The target was the lichenan-specific phosphotransferase enzyme IIA component from Clostridium.

Target sequence: MEETVLNLIMHTGEARMYAAEAISSAKSNDYIKAKKLIQKANEELGYAHNSQSSIIQGEKEKENNEISLLLMHGEDHLMTVMLFIDIAREIVEVYEKFSNI

Starting antibody Fv, with its heavy chain (HC) and light chain (LC) each numbered sequentially: VH: EVQLLESGGGVVQPGGSLRLSCAASGFTFSKVTMNWVRQAPGRGLEWVSAIAYKYGATYYADSVKGRFTISRDNSKNTLYLQMNSLRAEDTAVYYCAKAEETDSPFEWQAAIDYWGQGTLVTVSS VL: DIVMTQSPLSLPVTPGEPASISCRSSQSLLLLDGKTYLDWYLQKPGQSPQLLIYLASDRASGVPDRFSGSGSGTDFTLKISRVEAEDVGVYYCMQSVHVPKTFGQGTRLEIK

All structures and effects described here are model predictions, untested by experiment.

With the substitution LC V97L, predicted affinity for the target increased, and this variant became the parent sequence. In CDR-L3, the backbone of Val97 had hydrogen-bonded to target His49, whereas Leu97 only grazed target His49, Asn50 and Ser53. HC Tyr59 gained a hydrogen bond to the backbone of target Glu43, and LC His98 lost one to target Ser54. These exchanges did not clearly explain the improvement.

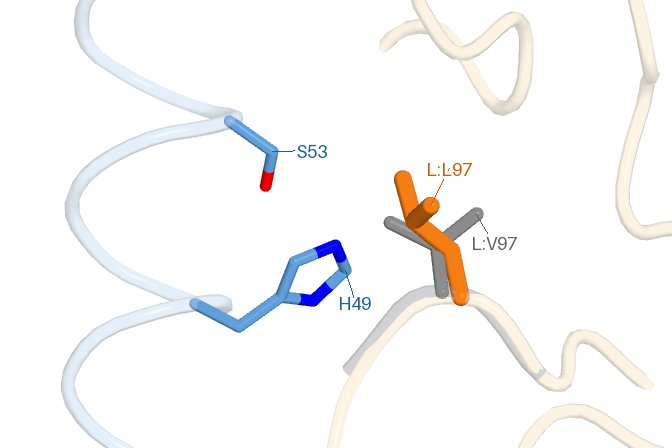
LC V97L near target His49 and Ser53, with the old side chain in gray, the new one in orange and target residues in blue. In every panel, a dashed line is a polar contact in that particular model; some don't hold up in repeat predictions, and the text doesn't count them.

Introduced together into the parent sequence, HC Y55L and HC T58K produced a predicted loss in binding and were dropped. In CDR-H2, Tyr55 had rested against target Ile38, Asn42, Ile85, Asp86 and Arg89 and hydrogen-bonded to Asp86. Leu55, shorter and without a hydroxyl, reached only Asn42 and Arg89. Lys58 touched target Gln39 and kept the backbone hydrogen bond to target Glu43, but lost the side-chain bond of Thr58. Either substitution could have been responsible.

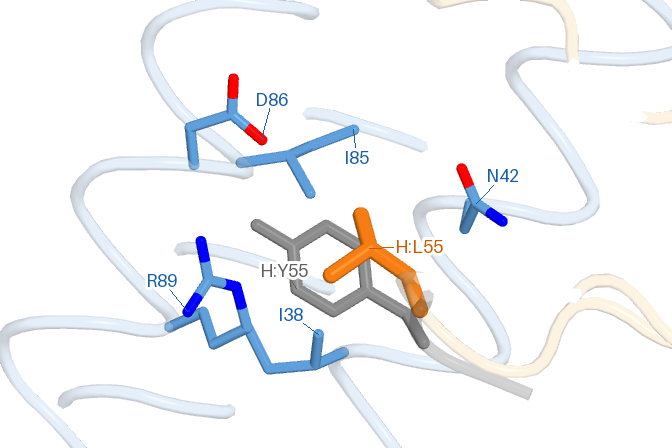
HC Y55L with target Ile38, Asn42, Ile85, Asp86 and Arg89.

LC H98L was predicted to be highly detrimental to binding and was rejected. His98 had lain against target Asn50, hydrogen-bonding to its backbone and to target Ser53. Leucine has no side-chain donor or acceptor to do this, and the variant could not be placed reliably on the target.

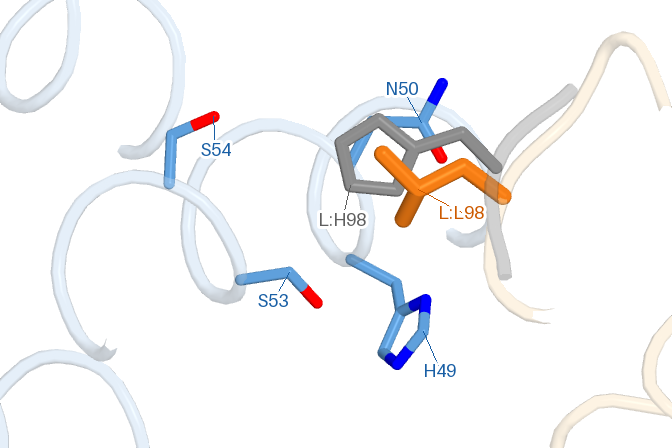
LC H98L with target His49, Asn50, Ser53 and Ser54.

LC H98F likely disfavored complex formation strongly, so His98 stayed. Phe98 sat against target Asn50 and Ser53 without hydrogen-bonding to either, and HC Tyr59 lost its bond to the target Glu43 backbone. Together with the leucine result, this suggested that the site needed the polar nitrogens of histidine as well as its bulk.

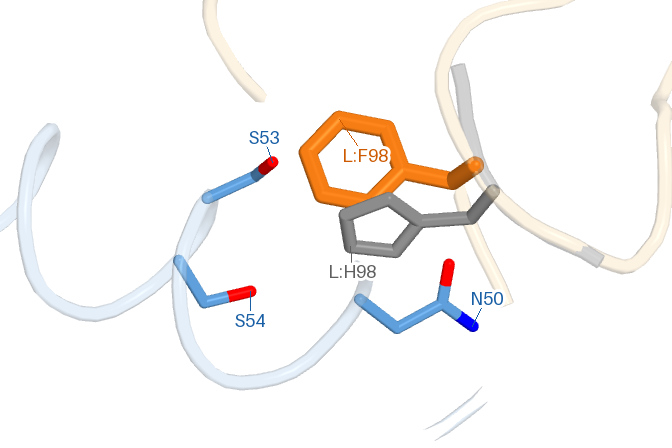
LC H98F with target Asn50, Ser53 and Ser54.

For LC V99E, the computed verdict was very unfavorable, and the variant was discarded. Val99 had nestled against target Tyr47 while its backbone hydrogen-bonded to target Asn50. No dependable binding pose emerged with glutamate, perhaps because burying a carboxylate beside the tyrosine ring was costly.

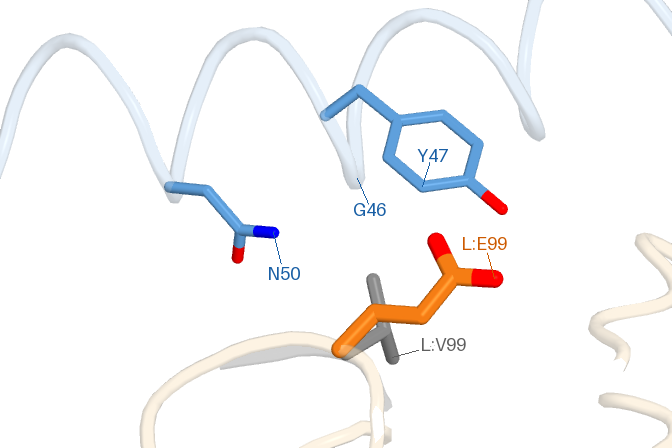
LC V99E laid onto the parent's pose, with target Gly46, Tyr47 and Asn50.

With LC L97Y, the target was expected to be held more weakly, and Leu97 was retained. Tyr97 went beyond the glancing contacts of leucine, leaning on target Ser53 and hydrogen-bonding to target Gln57. However, HC Tyr59 lost its bond to the target Glu43 backbone and HC Trp108 left target Gly46. The large ring may have shifted the antibody enough to outweigh its local gains.

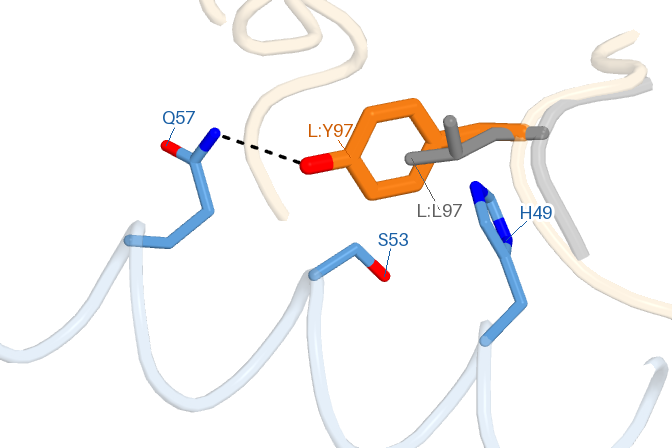
LC L97Y with target His49, Ser53 and Gln57.

With LC S28T, predicted affinity stayed about the same, as did the parent sequence. In CDR-L1, both serine and threonine lay against target Gln57, so the extra methyl group appeared to be tolerated without adding anything useful.

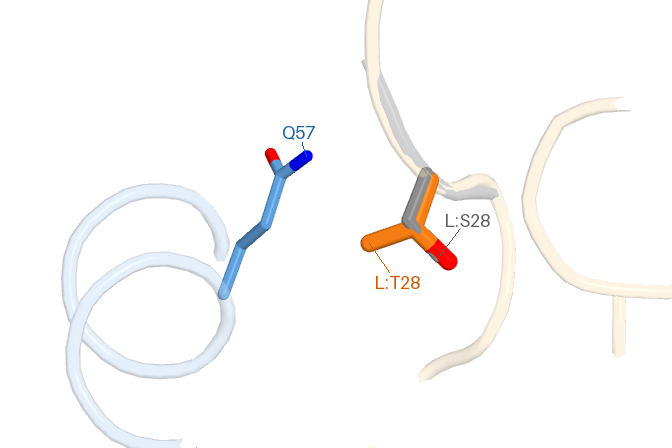
LC S28T beside target Gln57.

HC Y55D and LC S28D together produced a large predicted loss in binding and were not kept. Asp55 touched target Ile38, hydrogen-bonded to target Asn42 and formed a salt bridge with target Arg89, but gave up the tyrosine's contacts with target Ile85 and Asp86. Neighboring HC Lys54 also lost its salt bridge to Asp86, possibly disturbed by the added negative charge. Asp28 stayed against target Gln57, adding a backbone hydrogen bond to it and a salt bridge to target Lys60. The new ion pairs evidently did not compensate, although the effects of the substitutions could not be separated.

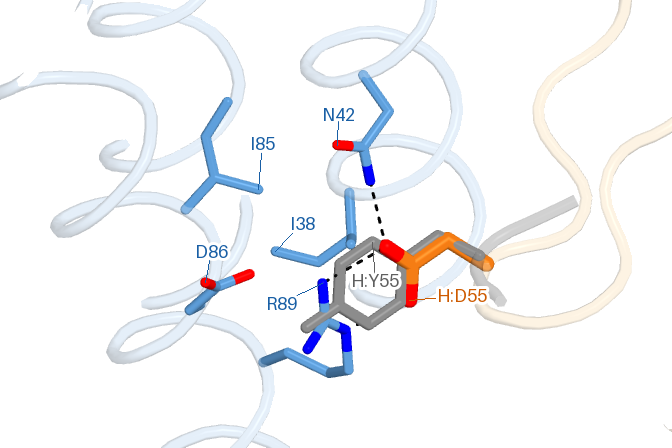
HC Y55D with target Ile38, Asn42, Ile85, Asp86 and Arg89.

Applied as a pair, HC A57T and HC T58K were predicted to harm binding severely and were rejected. Ala57 had fitted against target Asn42 and Glu43, and Thr58 had bonded to Glu43 through backbone and side chain. The variant had no reliable pose. Since Lys58 had allowed one earlier, crowding by the branched Thr57 was a plausible contributor, but it was not tested alone.

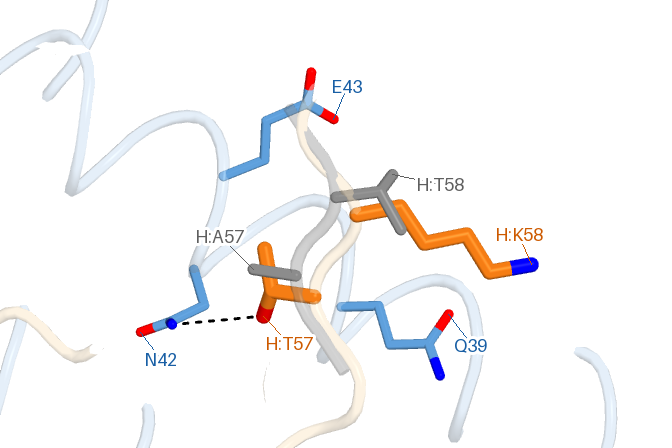
HC A57T and HC T58K with target Gln39, Asn42 and Glu43.

HC G56A with LC L30F likely left complex formation essentially unaffected, and neither was adopted. The backbone of HC residue 56 still hydrogen-bonded to target Gln39, and that of LC residue 30 to target Gln57. Such bonds can survive a change of side chain, which probably explained the tolerance.

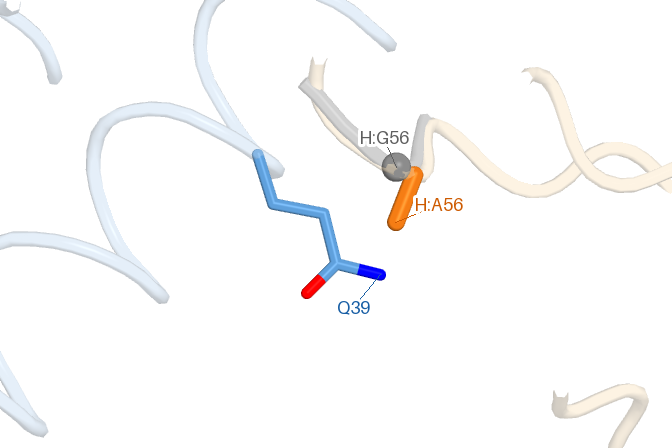
HC G56A beside target Gln39.

For HC G56R, the predicted verdict was unfavorable, and the parent sequence stood. Arg56 lost the glycine's backbone hydrogen bond to target Gln39 and only brushed Gln39 and Glu43, forming no salt bridge. HC Tyr59 also lost its bond to the target Glu43 backbone. The long, positive side chain may have unsettled CDR-H2.

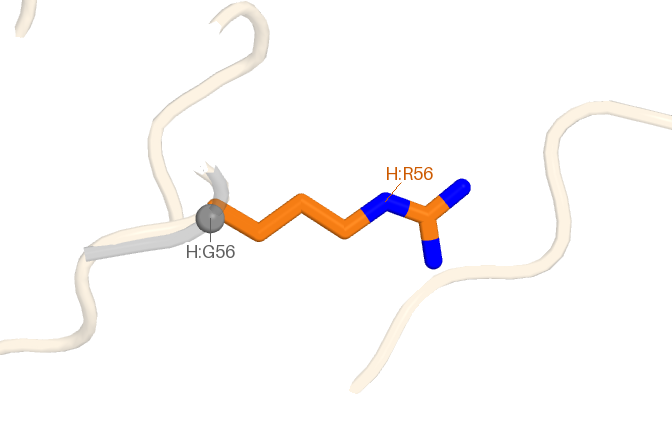
Close-up of HC G56R, with no target residue near enough to be drawn.

With LC L30I and LC L31F, the target was expected to be held less tightly, so both were dropped. Ile30 lost the backbone hydrogen bond to target Gln57 and made no lasting contact, while Phe31 simply lay against target His49 as leucine had. HC Gln109 gained a hydrogen bond to His49, but HC Tyr59 lost its bond to the target Glu43 backbone. Branching near the backbone at position 30 may have altered the loop, though neither substitution was isolated.

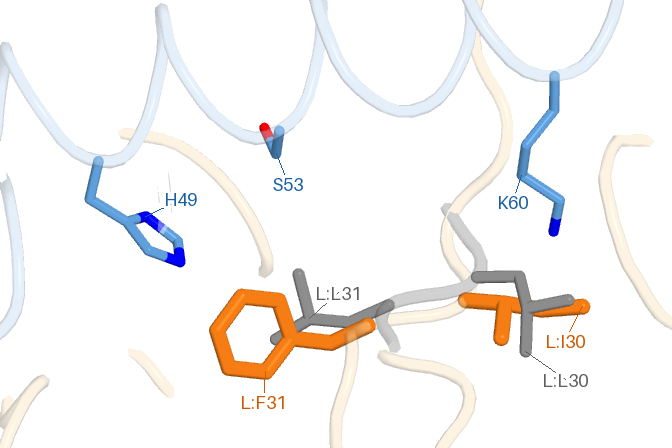
LC L30I and LC L31F with target His49, Ser53 and Lys60.

With HC G56D and LC P100N, predicted affinity rose, and the variant became the new parent sequence. Asp56 preserved the backbone hydrogen bond to target Gln39. Pro100 had made no lasting contact, whereas the amide-bearing Asn100 hydrogen-bonded to target Asn50. HC Glu107 also gained a hydrogen bond to target Asn42, HC Gln109 settled against target His49 and LC Leu97 against target Ser53, while LC Leu31 drew back from His49. The Asn100 bond was an attractive explanation, but credit belonged only to the pair.

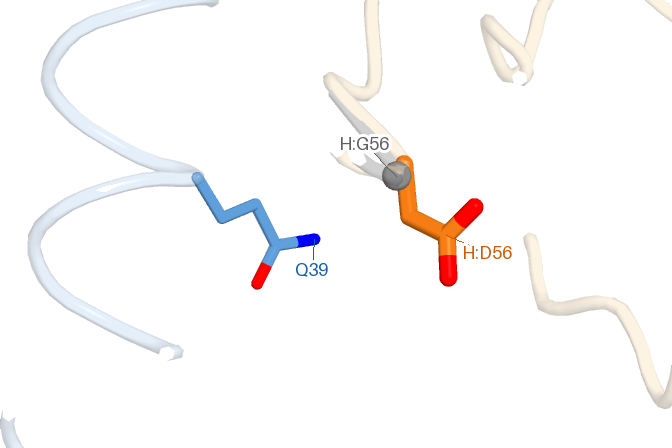
HC G56D beside target Gln39.

Introduced into this parent sequence, LC L31Y produced a predicted gain in binding and was carried forward. Leu31 had only skimmed target His49 and Ser53. Tyr31 spread across target His49, Gln52, Ser53, Ile56 and Glu75 and hydrogen-bonded to Glu75. LC Leu32 also met Glu75, and HC Trp108 met target Leu45. The hydroxyl probably anchored the ring, which would fit the limited reach of Phe31, although that variant had a different background.

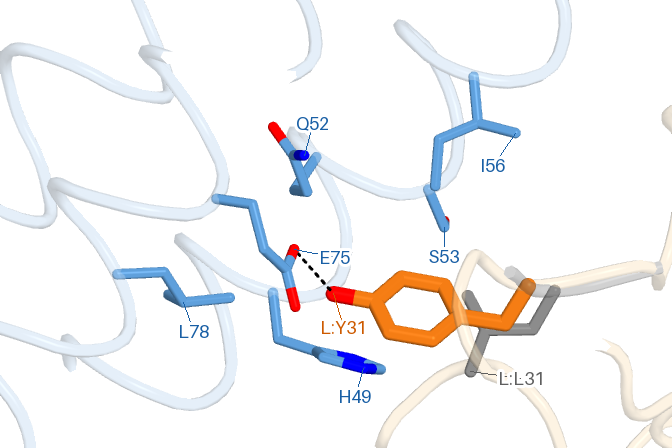
LC L31Y with target His49, Gln52, Ser53, Ile56, Glu75 and Leu78.

HC W108N was predicted to be roughly neutral for binding and was not adopted. In CDR-H3, Trp108 had covered target Leu45, Gly46 and His49 and hydrogen-bonded to His49, while Asn108 made no persistent contact. HC Lys54 gained a backbone hydrogen bond to target Asn42, but HC Tyr59 and HC Glu107 lost their bonds to the target Glu43 backbone and Asn42, respectively. The contacts did not explain why so much could be lost at so little cost.

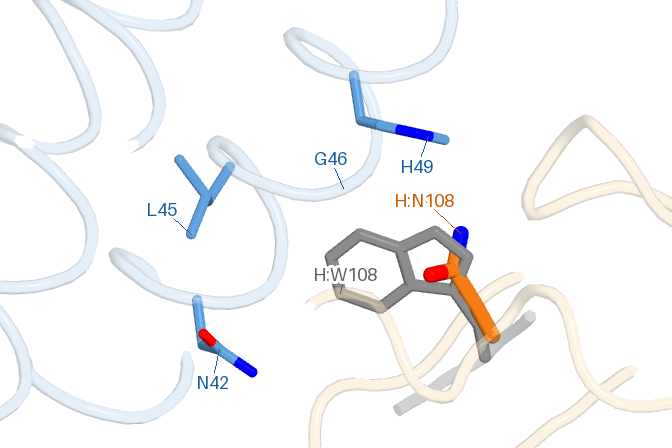
HC W108N with target Asn42, Leu45, Gly46 and His49.

The best design carried HC G56D, LC L31Y, LC V97L and LC P100N. It was predicted to bind far better than the starting antibody, with a confidently modelled interface.

Final sequence: VH: EVQLLESGGGVVQPGGSLRLSCAASGFTFSKVTMNWVRQAPGRGLEWVSAIAYKYDATYYADSVKGRFTISRDNSKNTLYLQMNSLRAEDTAVYYCAKAEETDSPFEWQAAIDYWGQGTLVTVSS VL: DIVMTQSPLSLPVTPGEPASISCRSSQSLLYLDGKTYLDWYLQKPGQSPQLLIYLASDRASGVPDRFSGSGSGTDFTLKISRVEAEDVGVYYCMQSLHVNKTFGQGTRLEIK

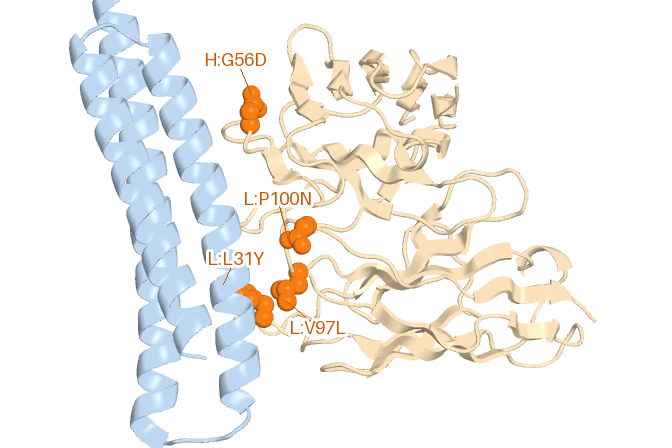
The final complex, with the target in pale blue, the binder in pale orange and side chains that differ from the start as orange spheres.

Overall, the predictions favored a binder that combined close packing with hydrogen bonds along the target's helices. In CDR-L3, they favored polar His98 at target Asn50 and Ser53, small nonpolar Val99 against target Tyr47, and leucine over valine or tyrosine at position 97. In CDR-L1, Tyr31 supplied a ring and a hydroxyl reaching target Glu75. In CDR-H2, the preferred arrangement kept Lys54 and Tyr55 at target Asp86, with small Ala57 and hydroxyl-bearing Thr58 at target Glu43, though this evidence came only from paired substitutions and modelled contacts. HC Asp56 and LC Asn100 were favored together, while LC position 28 tolerated threonine and HC position 108 asparagine.

The predictions argued against nonpolar replacements for LC His98, glutamate at LC position 99, arginine at HC position 56 and giving up HC Tyr55. New hydrogen bonds or salt bridges did not ensure a predicted gain when established contacts were lost elsewhere.